The target was a bacterial DUF488 domain-containing protein.

Target sequence: MPIKTKRWVVPAEPDDGLRVLICRYRPRGVTKAKETWDVWMRDLAPSPELFDAFYGKGQTPITLDAYRERYMSEMQAQQEKIAELAARVDRGETVTLLCSKDCILEQVCHRTLLAELIEAARKR

Starting nanobody, numbered sequentially rather than by an antibody scheme: QLQLVESGGGLVQAGGSMRLSCAASGTISIYFMGWHRQAPGKQRELVAKIARTLTEYDDSVKGRFTISRDNTKNTVYLQMNSLKVEDTAVYYCAASDVRFGDLDYWGQGTQVTVSS

All structures and binding effects described here were computed, not measured.

The first trial made R52K in the binder's CDR2, keeping the positive charge but replacing a guanidinium with an amine. The prediction was a probable impairment of binding. Neither design could be placed reliably on the target, so contacts offered no explanation, and the starting design remained the parent sequence.

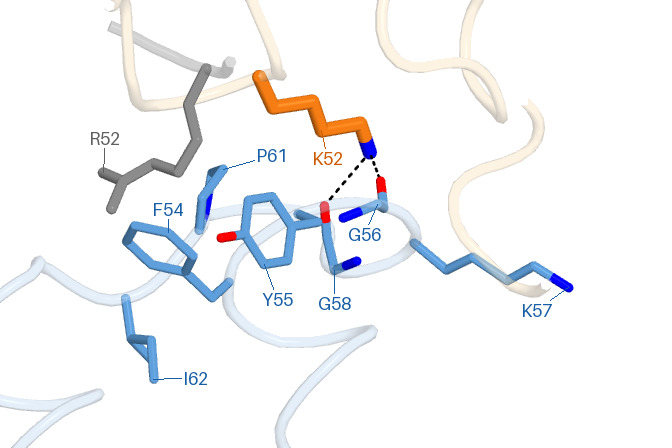
R52K near target Phe54, Tyr55 and Pro61, with the old side chain gray, the new one orange and target residues blue. Each close-up shows one of several predicted models, with close polar atoms joined by dashes; the text counts only contacts that most of the models share.

A51F/D104Y put aromatic rings in place of a small CDR2 residue and an acidic CDR3 residue. Relative to the parent sequence, the variant was predicted to bind worse. Its placement was also uncertain, leaving the cause open, and both mutations were dropped.

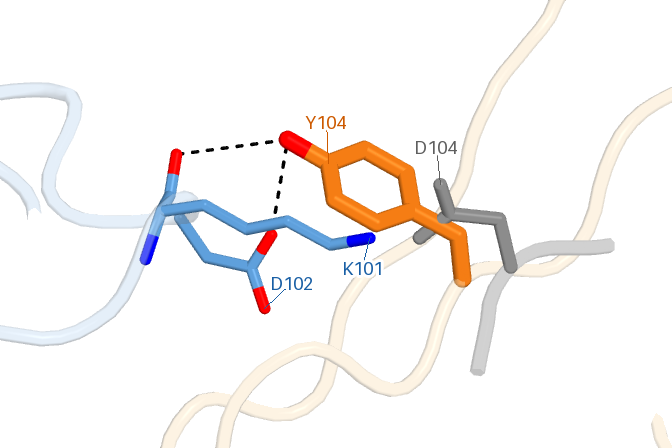
D104Y beside target Lys101 and Asp102.

K49L/E56L/V98A removed two charges from CDR2 and shortened a CDR3 side chain. The computed consequence for complex formation was a loss. Again there was no dependable structure to interpret, and the parent sequence stood.

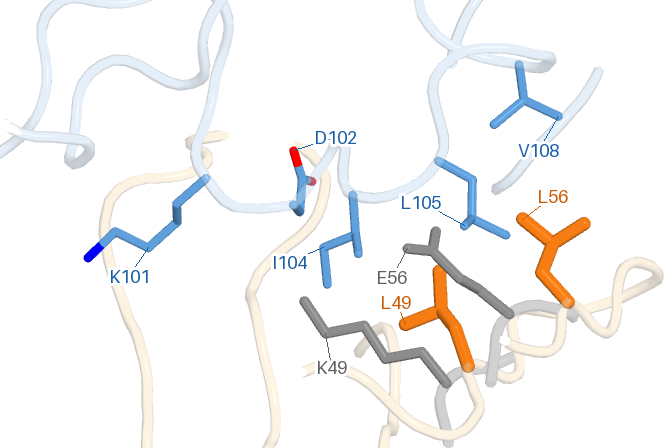
K49L/E56L near target Asp102, Ile104, Leu105 and Val108.

F32I exchanged a CDR1 ring, whose contacts were unknown, for a branched aliphatic side chain. It was predicted to improve binding. The nanobody now took a well-defined position, with Ile32 against target Ile104, suggesting that the smaller hydrophobic group fitted where phenylalanine did not. This variant became the parent sequence.

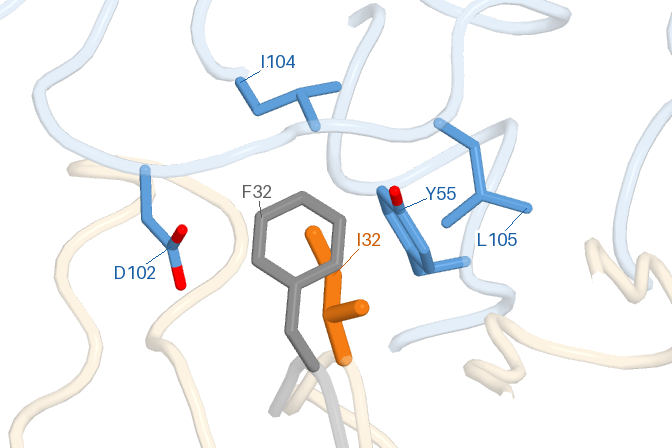
F32I among target Tyr55, Ile104 and Leu105.

R52D reversed the charge of binder Arg52, which lay against target Phe54, Tyr55 and Pro61 and hydrogen-bonded to the backbone of Phe54 and Ile62. With this mutation, the complex was expected to form far less readily. No clear binding mode survived, and it was discarded. A carboxylate probably suited neither the nonpolar surface nor the backbone carbonyls, to which it could not donate hydrogen bonds.

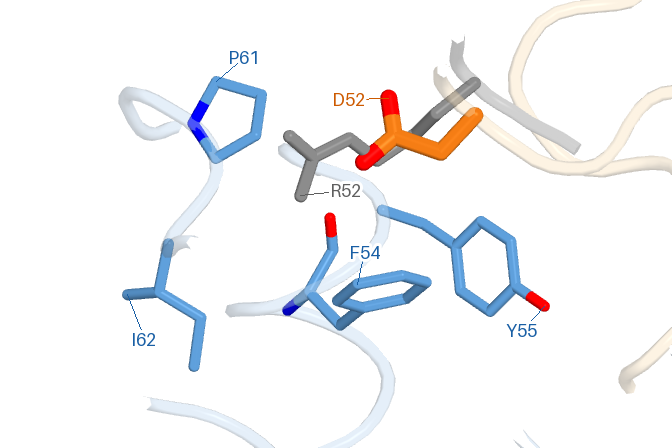
R52D laid onto the parent's pose, with target Phe54, Tyr55, Pro61 and Ile62.

R52E/F100Y placed a longer acid at the same site and added a hydroxyl to Phe100 in CDR3, which touched target Tyr25 and Arg28. The prediction was a large impairment, and the pair was not kept. The variant had no reliable placement. Its resemblance to R52D made the acid the likelier cause, although this trial did not separate the mutations.

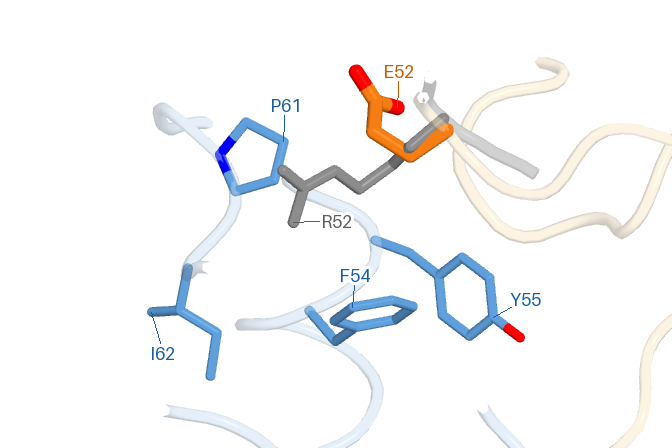
R52E beside target Phe54, Tyr55, Pro61 and Ile62.

K49F replaced a CDR2 lysine that hydrogen-bonded to the backbone of target Ile104 and rested against Leu105. Compared with the parent sequence, it was predicted to bind far worse. The complex became ill-defined, perhaps because a rigid ring could reproduce neither the lysine's flexible reach nor its hydrogen bond. Lys49 stayed.

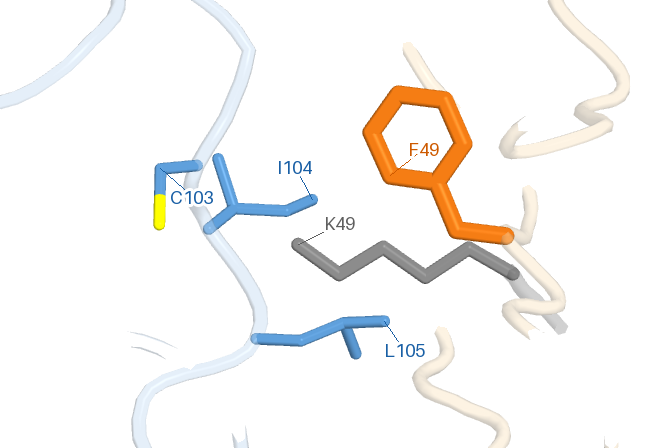
K49F near target Cys103, Ile104 and Leu105.

E56L/R99F made two charged positions hydrophobic. Binder Glu56 touched target Leu105 and hydrogen-bonded to Gln107 and the Glu106 backbone, while binder Arg99 lay on target Tyr25, near the like-charged Lys57. The computed consequence was a large loss of binding, with no trustworthy structure, and the pair was dropped. Losing the glutamate's hydrogen bonds may have outweighed any relief of repulsion.

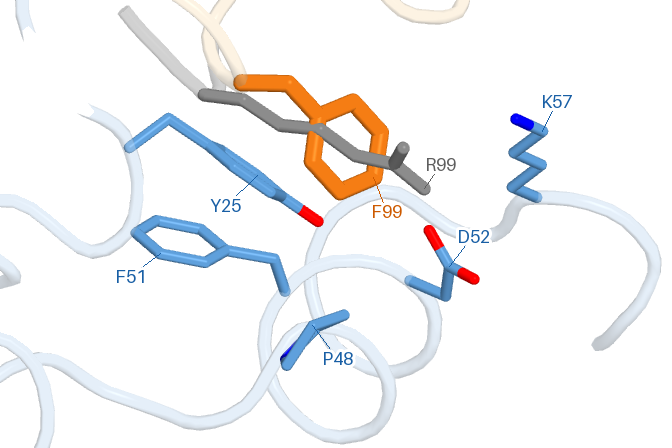
R99F near target Tyr25, Phe51, Asp52 and Lys57.

I32F/L103K restored phenylalanine where binder Ile32 met target Ile104, and put a charge where Leu103 in CDR3 met target Asp102. It was predicted to weaken binding and was set aside. The nanobody's position became uncertain, as in every earlier design bearing Phe32, though the lysine could also have contributed.

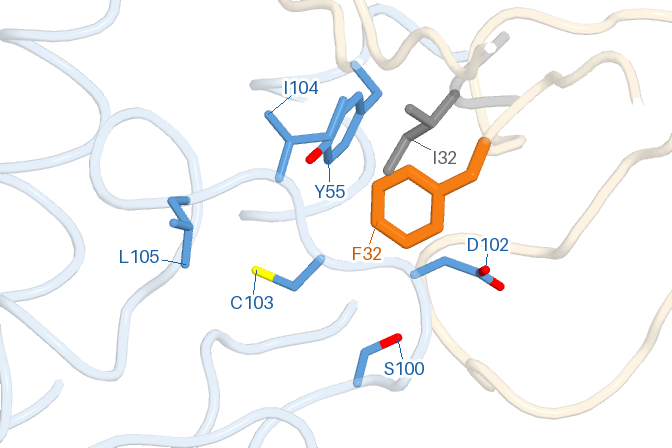
I32F among target Tyr55, Cys103 and Ile104.

E56Y/D104W replaced two binder acids with aromatics: Glu56, which engaged target Leu105 through Gln107, and Asp104, which formed a salt bridge with target Arg28. With these mutations, the complex was expected to form far less readily. No convincing arrangement emerged, and both acids were retained. Lost polar pairing and added bulk were both plausible causes.

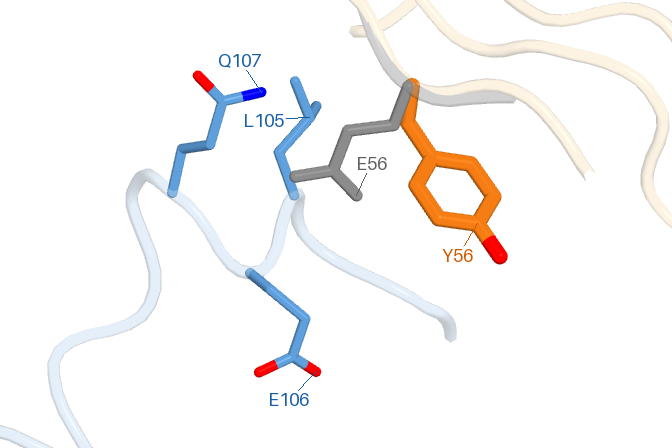
E56Y laid onto the parent's pose, with target Leu105, Glu106 and Gln107.

T55I/S96T/D102N altered both CDR2 and CDR3. Binder Thr55 only grazed target Leu105 and Gln107, binder Ser96 just reached target Asp102, and the binder's own Asp102 formed a salt bridge with target Arg28. A large impairment was predicted, and none of the mutations was kept. The new contacts could not be assigned. Neutralizing the salt bridge was a likely cost, but crowding by the two larger side chains remained possible.

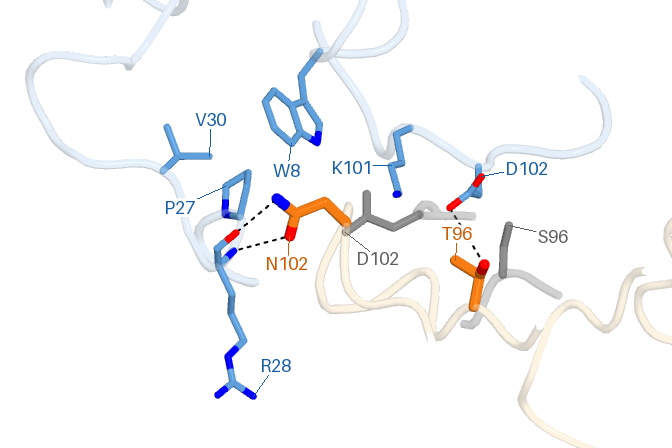
S96T/D102N near target Arg28, Lys101 and Asp102.

R52V/V98Y/D102E shortened binder Arg52 at the target's Phe54 patch, enlarged binder Val98, which touched target Tyr55, and lengthened an acid paired with target Arg28. Relative to the parent sequence, the variant was predicted to bind better, and it was carried forward.

Val52 gave up the backbone hydrogen bonds but still covered target Phe54, Tyr55 and Pro61, so a positive charge was not essential there. Tyr98 spread across target Phe51, Asp52, Tyr55 and Lys57 and hydrogen-bonded to Asp52. Glu102 touched target Arg28 without a salt bridge. Elsewhere, binder Ile32 reached target Tyr55, and binder Lys49 traded its hydrogen bond to target Ile104 for a salt bridge with target Asp102. The tyrosine's broad contact may have helped, but no mutation was tested alone.

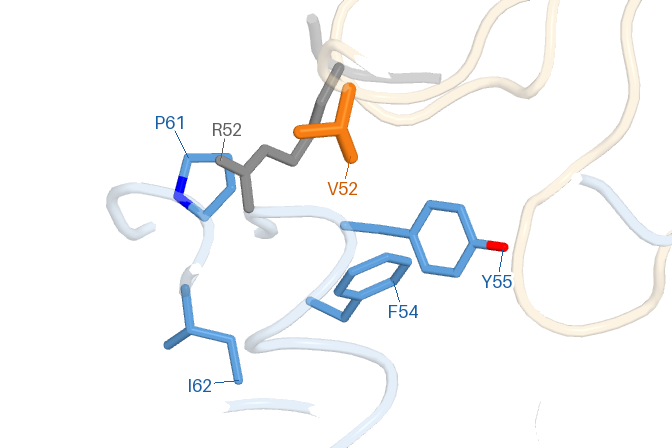
R52V beside target Phe54, Tyr55, Pro61 and Ile62.

K49F/Y98F/L103H removed the binder's Lys49 amine, now bonded to target Asp102 and the Cys103 backbone, and the hydroxyl of Tyr98, the partner of target Asp52. It also replaced binder Leu103, which lay against target Lys101 and Asp102. The computed consequence for complex formation was a large loss, and the parent sequence was unchanged. The nanobody no longer had a definite position, plausibly because two polar anchors disappeared together.

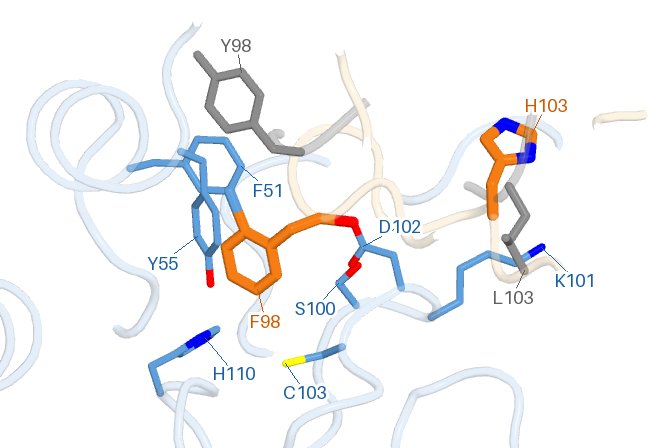
Y98F/L103H with target Phe51, Tyr55, Lys101 and Asp102.

F100Y/E102D added a hydroxyl to binder Phe100, which rested on target Tyr25, and shortened binder Glu102 beside target Arg28. The pair was predicted to improve binding greatly and entered the parent sequence. Tyr100 touched both target Tyr25 and Arg28, while binder Asp102 formed salt bridges with target Arg28 and Lys101. Binder Lys49 shifted from the side chain of target Asp102 to its backbone, approaching the like-charged Arg7.

The shorter acid probably positioned its charge better, although its share of the gain could not be separated from the tyrosine's. The result also supported the suspicion that the acid had been the problem in R52E/F100Y.

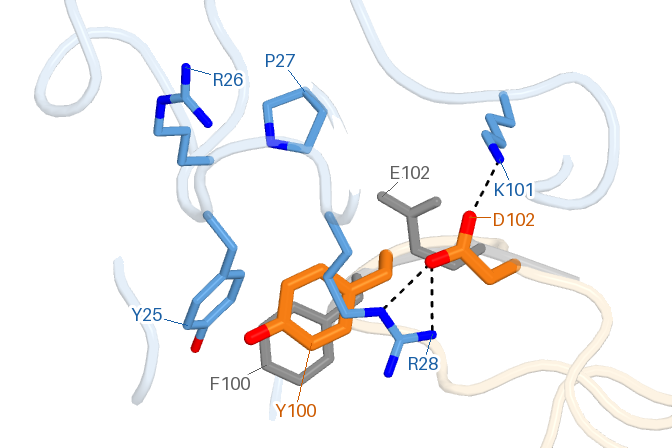
F100Y/E102D with target Tyr25, Arg28 and Lys101.

Y100R replaced the binder ring lying against target Tyr25 and Arg28. With this mutation, the complex was expected to form less readily. Arg100 kept both contacts and hydrogen-bonded to the backbone of target Arg26, and binder Arg99 gained a salt bridge with target Asp52. However, the new positive charge sat close to target Arg28. Repulsion, or loss of the ring, apparently outweighed the added bonds, and Tyr100 stayed.

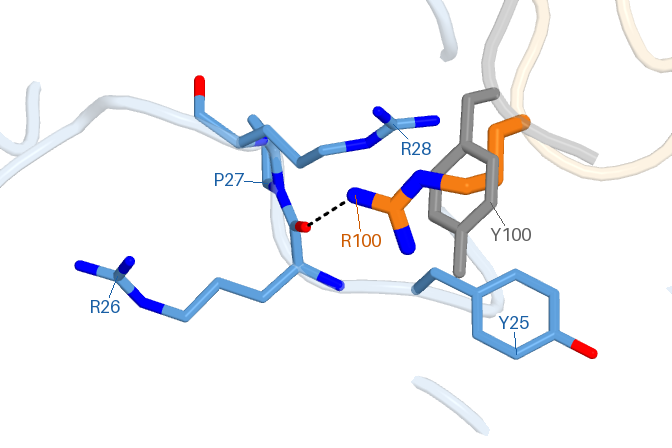
Y100R beside target Tyr25, Arg26 and Arg28.

Y98P/R99Y moved a tyrosine one place along CDR3. Binder Tyr98 had covered target Phe51, Asp52 and Tyr55, hydrogen-bonding to Asp52, and binder Arg99 had touched target Tyr25. The prediction was a large impairment, and the pair was rejected. Pro98 reached only target Tyr55, while Tyr99 met target Tyr25 and Phe51 and hydrogen-bonded to Asp52. The relocated ring seemed a poor substitute, and proline may also have strained the loop.

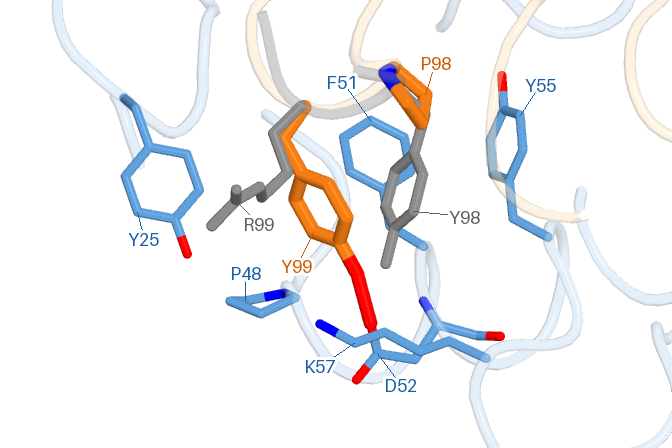
Y98P/R99Y with target Tyr25, Phe51, Asp52 and Tyr55.

The best design overall carried F32I/R52V/V98Y/F100Y, with binder position 102 back at aspartate. Its interface was modelled with confidence, and it was predicted to bind far better than the starting nanobody.

Final sequence: QLQLVESGGGLVQAGGSMRLSCAASGTISIYIMGWHRQAPGKQRELVAKIAVTLTEYDDSVKGRFTISRDNTKNTVYLQMNSLKVEDTAVYYCAASDYRYGDLDYWGQGTQVTVSS

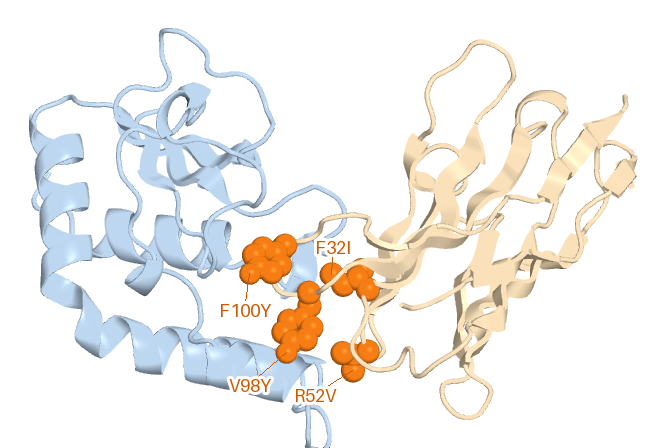
The final complex, with the target pale blue, the binder pale orange and the side chains that differ from the start as orange spheres.

The predictions favored compact hydrophobic side chains against the target's nonpolar surface: binder Ile32 on target Tyr55, Cys103 and Ile104, and binder Val52 on target Phe54, Tyr55 and Pro61. In CDR3 they favored two tyrosines, with Tyr98 lying across target Phe51 and Tyr55 while bonding to Asp52, and Tyr100 meeting target Tyr25 and Arg28. That arginine was best matched by short acids, binder Asp102 and Asp104. In CDR2, Lys49 and Glu56 supplied hydrogen bonds to the target segment from Asp102 to Gln107.

Single mutations argued against phenylalanine at binder positions 32 and 49, aspartate at 52 and arginine at 100, with lysine at 52 also disfavored in the starting design. Combined mutations argued, less directly, against making Glu56 hydrophobic, replacing Tyr98 or removing the acids that face target Arg28.